A lone tryptophan sits in the strands that form this binding site, on an AraC-type DNA-binding domain-containing protein from Burkholderiales. Beside it runs a stretch rich in alanine and glycine, with glutamates around the edges.

Target sequence: MPQYATIQGHVTYREGDGMPIAIPQGPVELTHAADSVTLSWQESNGAAGLAALPRDQFERYVREGLIALQN

Starting nanobody (VHH): DVQLVESGGGLVQPGGSLRLSCAASGFTSSIQAMSWFRQAPGKEREFIGAIRVIGGRAYYAVSEKGRFTISRDNSKNTLYLQMNSLRPEDTAVYYCAALTRGRYFSKAENADYWGQGTLVTVSS

Here is the predicted structure of the unmutated complex.
Amino acid sequence: MPQYATIQGHVTYREGDGMPIAIPQGPVELTHAADSVTLSWQESNGAAGLAALPRDQFERYVREGLIALQN
Amino acid sequence: DVQLVESGGGLVQPGGSLRLSCAASGFTSSIQAMSWFRQAPGKEREFIGAIRVIGGRAYYAVSEKGRFTISRDNSKNTLYLQMNSLRPEDTAVYYCAALTRGRYFSKAENADYWGQGTLVTVSS
Repeated sequence: MPQYATIQGHVTYREGDGMPIAIPQGPVELTHAADSVTLSWQESNGAAGLAALPRDQFERYVREGLIALQN
Repeated sequence: DVQLVESGGGLVQPGGSLRLSCAASGFTSSIQAMSWFRQAPGKEREFIGAIRVIGGRAYYAVSEKGRFTISRDNSKNTLYLQMNSLRPEDTAVYYCAALTRGRYFSKAENADYWGQGTLVTVSS
């Protein structure tokens, strides 16, 4: 499974019960699980974070071209 | 409930090295990332770096360039900070933090659990 991808459109995750939060465009590292994919990243200002997406939502973003898998 | 215990702090001469440890216990399966922060007297807590628990690549603060290495022992739920070429300005209390949900792990306000800290003093 790919370990890396690029966010190249409007991709969001939820923080608890809050509003959707945009994942920054650019490179992300992927960790795949049965029902989810965890994305992690670091921005040029040093901010670093992670977010988990449901697998079906991740796959939809890939089909739509908003997440581009590497290799 | 998660408990974090830092160890390995102490007095070291400039140019020296120290290895800090942070042992996690309790409901550790909930932890998604573990981070190191430090706080010098009169300053805010400063992000040093973090590692994801699963598939873990380490992420470092932009200001930390090559002197510090973060690693984790998966079998022991223990986070490490290897500090080399220490300088007096590295004197601080070093804290371990754990994050259990998706958020910026570089921001102290997002940490769900904190250790008590371990003091590192770099002086002649």

All structures and all shifts in binding described here were computed, and none was checked by experiment. Numbering is sequential along each chain and follows no antibody scheme.

Round 1 made the CDR3 edit F105→D on the starting design, and predicted binding was much weaker. F105 had lain across the target's A48, G49 and L50 while pairing its backbone with A48. The variant could not be placed reliably, but a short, charged side chain is probably a poor cover for that nonpolar patch. The start remained the current lead.

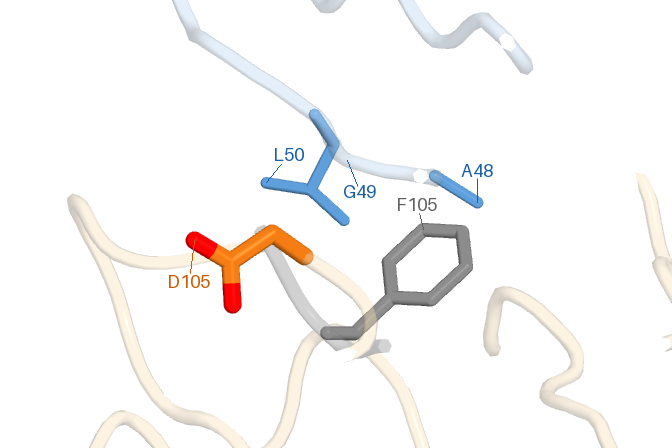
F105→D laid onto the earlier design's pose near target A48, G49 and L50, with the old side chain gray, the new one orange and target residues blue. Only one of the repeated predictions is pictured each time, with dashes for its possible hydrogen bonds; the discussion ignores those that don't recur across predictions.

In round 2, G102→K in CDR3 was predicted to destabilize the complex severely, and it was dropped. The glycine had only grazed the target's Y13, E15, L50 and A51. No trustworthy pose emerged for lysine, so a lack of room for its long side chain is only an inference.

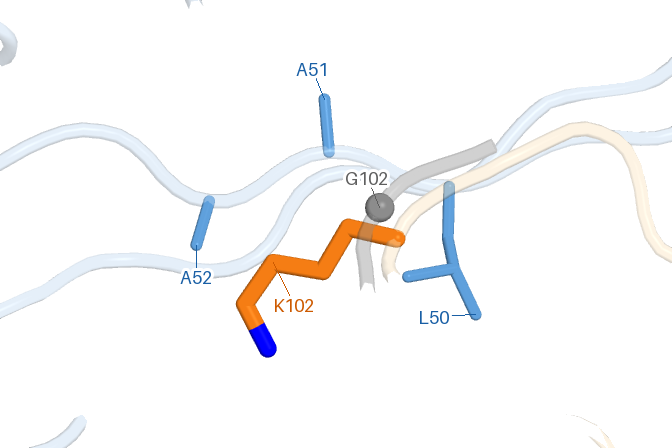
G102→K beside target L50, A51 and A52.

Round 3 tried S106→M, also in CDR3, and predicted affinity decreased sharply. Serine had rested against the target's A47 and A48, hydrogen bonding to the A48 backbone through both its own backbone and its hydroxyl. Methionine is bulkier and has no hydroxyl, which may explain the result, though its placement was uncertain. Serine stayed.

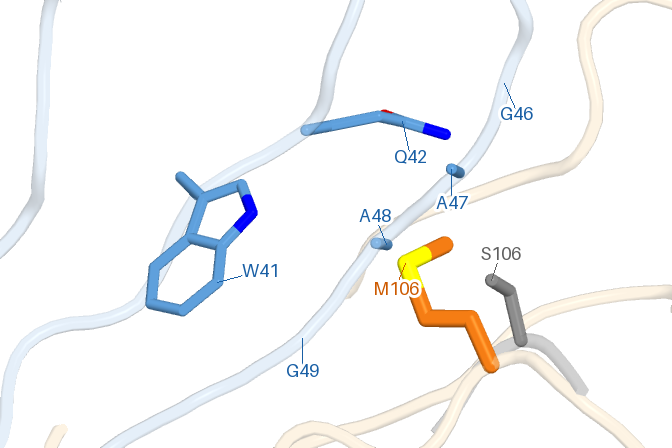
S106→M laid onto the earlier design's pose, with target W41, Q42 and G46 through G49.

Y59→D/F105→Y, in round 4, was expected to reduce affinity greatly and was not kept. In CDR2, Y59 had hydrogen bonded to the target's E29 and S40 and leaned on S40, W41, Q42 and A48. Aspartate would remove that ring and bring negative charge near E29, while tyrosine at binder position 105 would add a hydroxyl by a nonpolar patch. The model gave no dependable pose, and the two effects could not be separated.

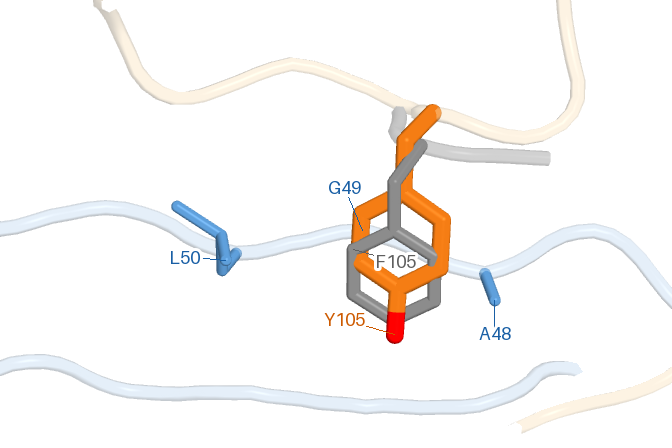
F105→Y against target A48, G49 and L50.

Round 5 combined R52→W/F105→L, which was predicted to weaken binding substantially. R52 in CDR2 had formed a salt bridge with the target's E29 and hydrogen bonds with T31 and S40. Tryptophan cannot supply that charge, and leucine offers the target's A48 to L50 less flat surface than phenylalanine. Either could have mattered, since the variant's binding mode was unresolved. The current lead stood.

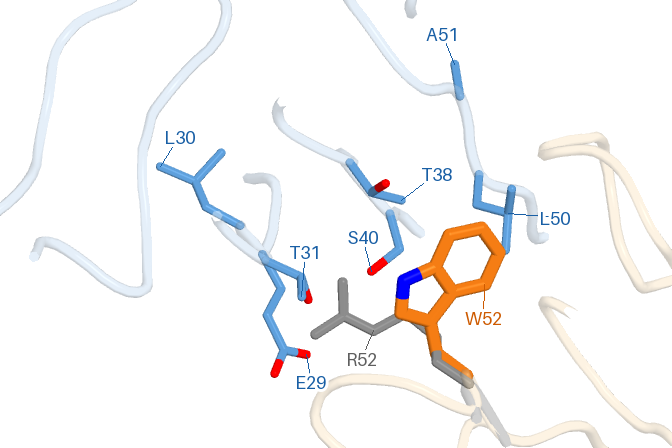
R52→W laid onto the earlier design's pose, near target E29, T31, S40 and L50.

With I54→S/Y104→R in round 6, predicted binding was weaker, and neither edit went forward. I54 in CDR2 had touched the target's T31. Y104 in CDR3 had hydrogen bonded to the target's W41 and E43, lying against both and against A47 through G49. Both edits plausibly gave up packing, though there was no reliable structure to show it.

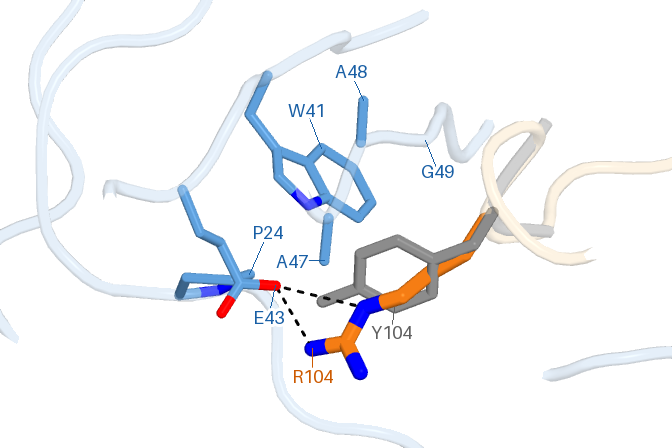
Y104→R among target P24, W41, E43 and A47 through G49.

Round 7 introduced G55→L/G102→M, and predicted affinity decreased steeply, leaving the current lead in place. G55 in CDR2 had just brushed the target's E29, and G102 had been in similarly light contact near A51. The variant's pose was uncertain. Crowding at binder position 102 would fit the lysine result, but the leucine may have contributed too.

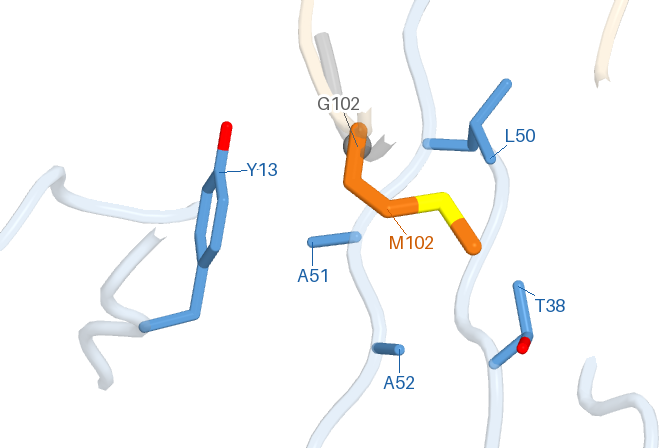
G102→M near target Y13, T38 and L50 through A52.

In round 8, the CDR3 edit R103→G was predicted to strengthen binding. Arginine had lain against the target's E15 and formed a salt bridge with it. Glycine gave that up and retained the backbone hydrogen bond to the target's L50. The contacts do not explain the gain, although the loop may have settled more easily without a long side chain. This variant became the current lead.

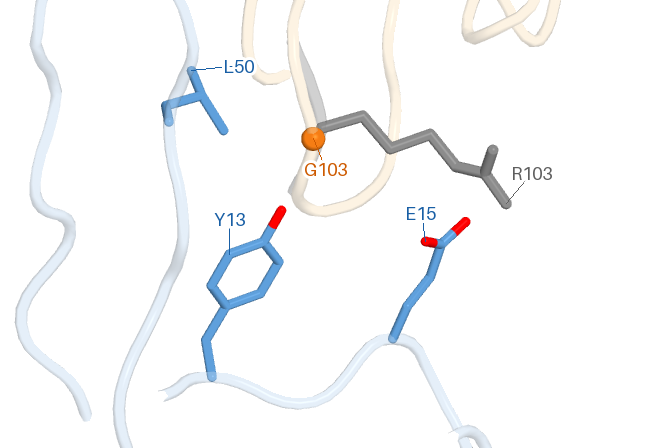
R103→G with target Y13, E15 and L50.

Round 9 added G102→S, and predicted binding was much stronger. Where glycine had made only glancing contact, serine nestled against the target's Y13 and A51 and hydrogen bonded to the backbone of A52. A small hydroxyl side chain apparently reached that backbone without crowding its neighbors. The binder's R101 stopped packing against the target's E15, but the edit was carried forward alongside G103.

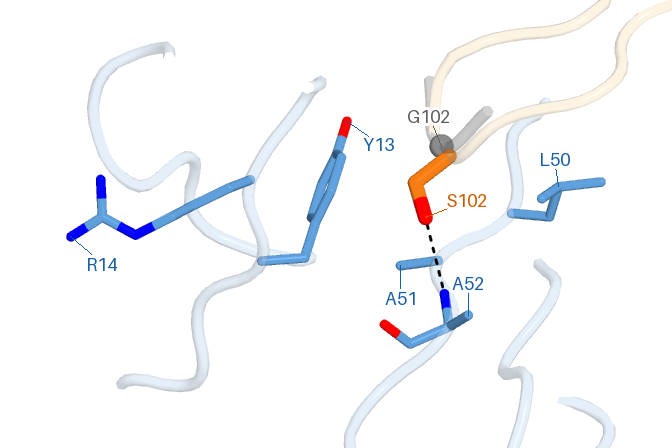
G102→S with target Y13, R14 and L50 through A52.

The CDR2 pair R52→L/G55→S, in round 10, was expected to enhance affinity. In the current lead, R52 had hydrogen bonded to the target's T31 and pressed against S40 and L50. Leucine only skimmed the latter two, while S55 gained contact with T31. Elsewhere, the binder's R101 formed a salt bridge with target E15, Y59 traded packing against target A48 for S40, V62 moved from target N45 to G46, and L99 left target L50. Neither edit could be credited alone for this rearrangement, and both joined the current lead.

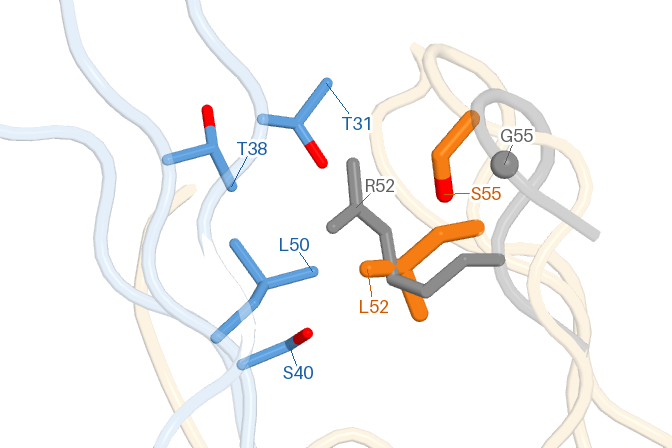
R52→L/G55→S near target T31, T38, S40 and L50.

Round 11 tested S102→I, which was predicted to destabilize the complex markedly. Isoleucine still met the target's Y13 and A51 and also reached E15, but the hydrogen bond to A52 disappeared, as did the binder's S55 contact with target T31. Extra nonpolar surface seemed a poor exchange for a well-placed hydroxyl, and serine was retained.

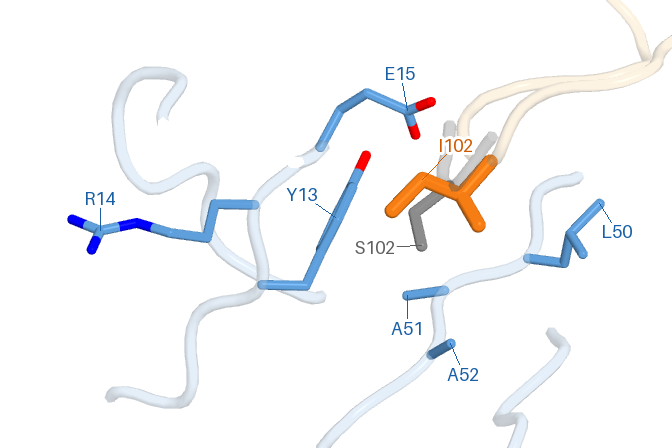
S102→I between target Y13 through E15 and L50 through A52.

Y104→R came alone in round 12, and predicted affinity decreased greatly. Arginine made a salt bridge with the target's E43, touched A48 and formed a backbone hydrogen bond to E15, but it lost tyrosine's contacts with W41, A47 and G49. The binder's S55 also left target T31, and R101 lost its salt bridge. A complementary charge evidently could not replace the ring's fit, so the edit was set aside.

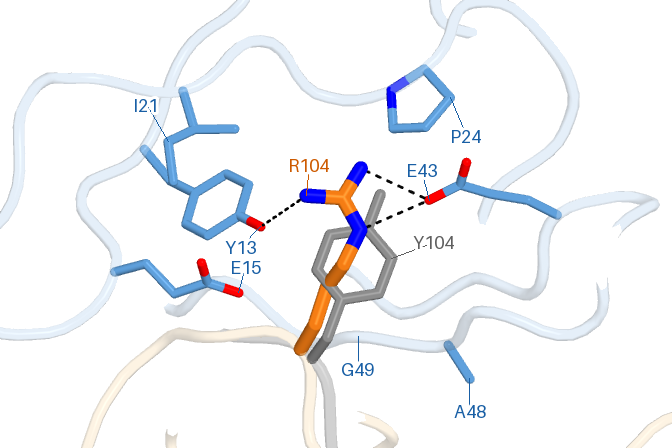
Y104→R with target E15, P24, E43, A48 and G49.

For S106→L in round 13, predicted binding was far weaker. Leucine kept contact with the target's A47 but lost the packing and hydrogen bonds at A48, suggesting that bulk here pries the backbones apart, as it may have with methionine. The binder's L52, Y59 and S102 gained some packing, while its S55 contact and R101 salt bridge vanished. The current lead was unchanged.

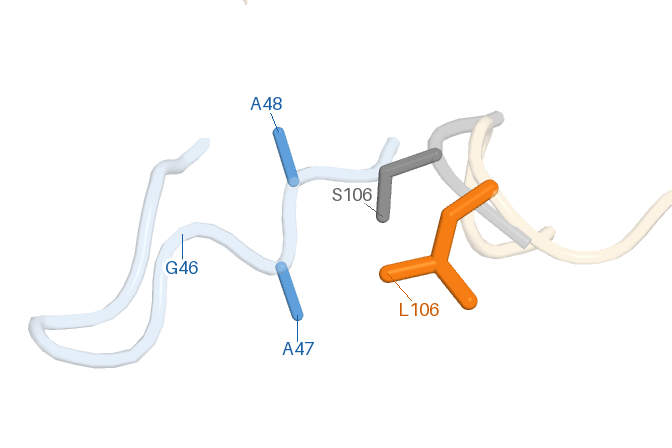
S106→L beside target G46, A47 and A48.

Round 14 brought A33→W/I54→Q, a pair expected to reduce affinity considerably, and it was discarded. In CDR1, tryptophan settled against the target's L50, which alanine had scarcely reached, while the binder's Q32 lost its own contact there. Q54 touched target T31 as isoleucine had. The large ring may have displaced its neighbor, or the polar glutamine may have packed less well.

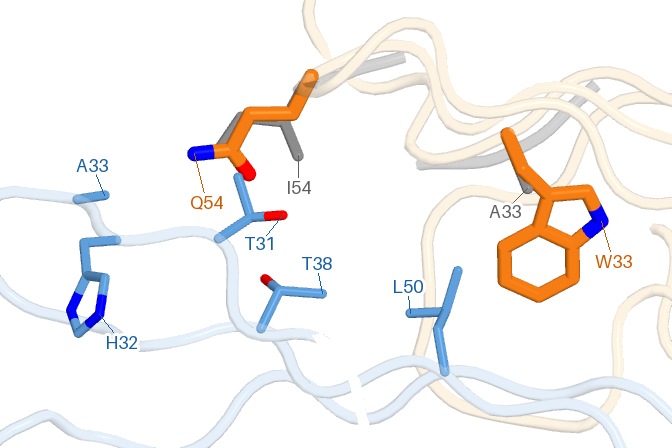
A33→W/I54→Q near target T31, H32, T38 and L50.

In round 15, Y104→A/N110→I was predicted to weaken binding by a wide margin. Alanine lost all of tyrosine's contacts around the target's W41 and E43, making just a backbone hydrogen bond to E15. I110 in CDR3 lay against E15, which asparagine had hardly met, and the binder's V62 left target G46. Given round 12, the missing ring was the likelier cause, though this pair did not isolate it. Neither edit was kept.

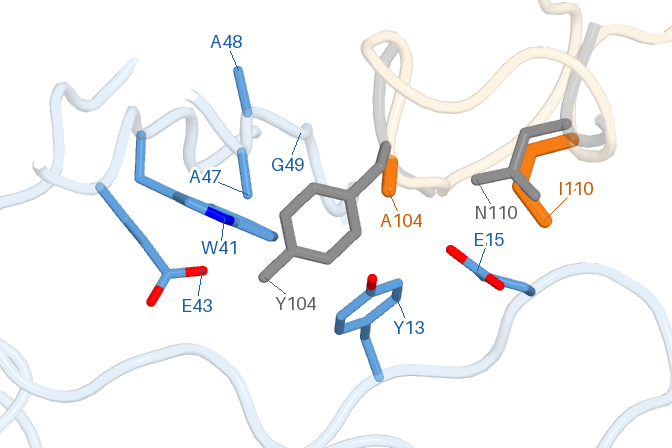
Y104→A/N110→I with target E15, W41, E43 and A47 through G49.

Round 16 made F105→L by itself, and predicted affinity decreased. Leucine preserved the backbone bond to the target's A48 and the packing against A48 and L50, but missed G49. The binder's Y59 regained target A48, while S55, V62 and R101 lost interactions. A flat ring probably covers a glycine better than a branched chain does, and phenylalanine stayed.

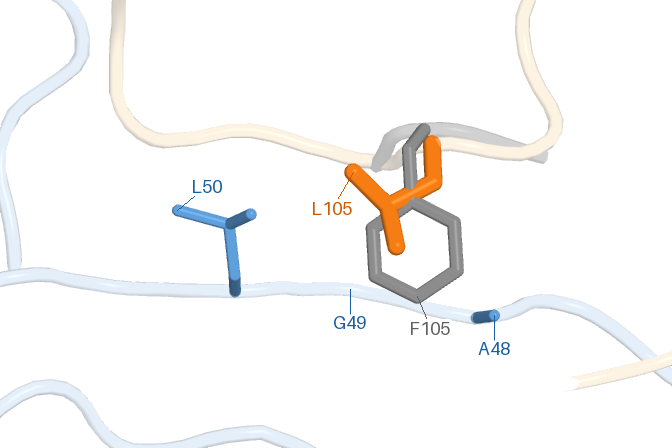
F105→L over target A48, G49 and L50.

G103→A, in round 17, left predicted binding essentially unchanged. The backbone hydrogen bond to the target's L50 persisted, and the binder's L99 regained contact with that residue. A methyl group appeared to be tolerated without clear benefit, so the current lead kept glycine.

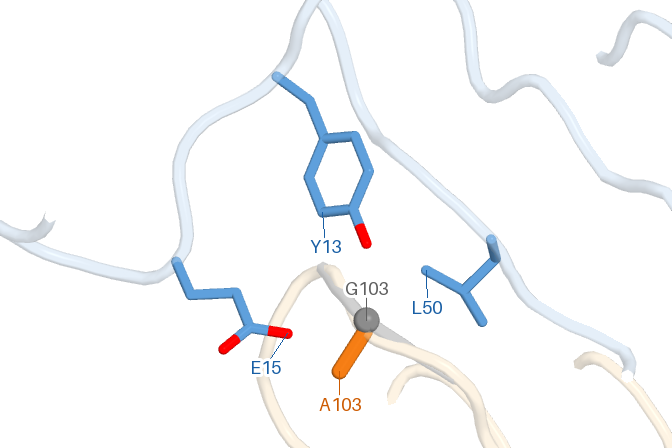
G103→A with target Y13, E15 and L50.

The best design overall was the round 10 variant, carrying R52→L/G55→S/G102→S/R103→G, and its predicted binding was much stronger than that of the start.

Final sequence: DVQLVESGGGLVQPGGSLRLSCAASGFTSSIQAMSWFRQAPGKEREFIGAILVISGRAYYAVSEKGRFTISRDNSKNTLYLQMNSLRPEDTAVYYCAALTRSGYFSKAENADYWGQGTLVTVSS

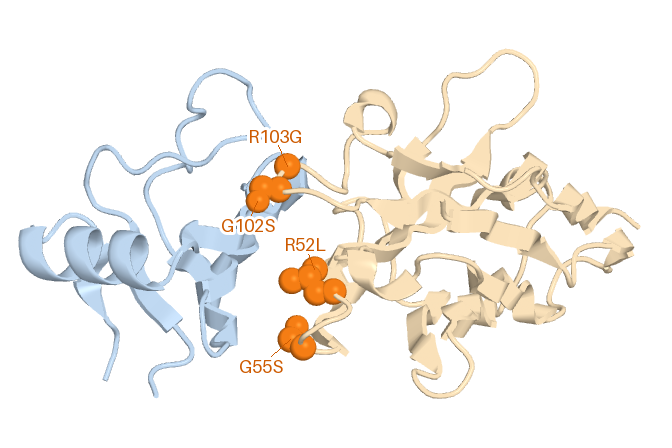
The whole final complex, with the target pale blue, the binder pale orange and the side chains that differ from the start as orange spheres.

For this target, the predictions favored a CDR3 that paired its backbone with the target's A48 to L50 strand through binder positions 103, 105 and 106. Along that loop they preferred serine at 102 to reach the target's A52 backbone, glycine or alanine at 103, tyrosine at 104 against target W41 and E43, phenylalanine at 105 over target G49, and serine at 106 to bond with target A48. In support, the binder's Y59 lay along target S40 to Q42, while R57 and R101 paired with target E29 and E15, respectively. Binder L52 and S55 were favored as a pair, with I54 and S55 meeting target T31.

The predictions argued against bulky side chains at binder positions 102 and 106, and against giving up the aromatic rings at 104 and 105. In this loop they favored a close fit and intact backbone hydrogen bonds over salt bridges from positions 103 or 104.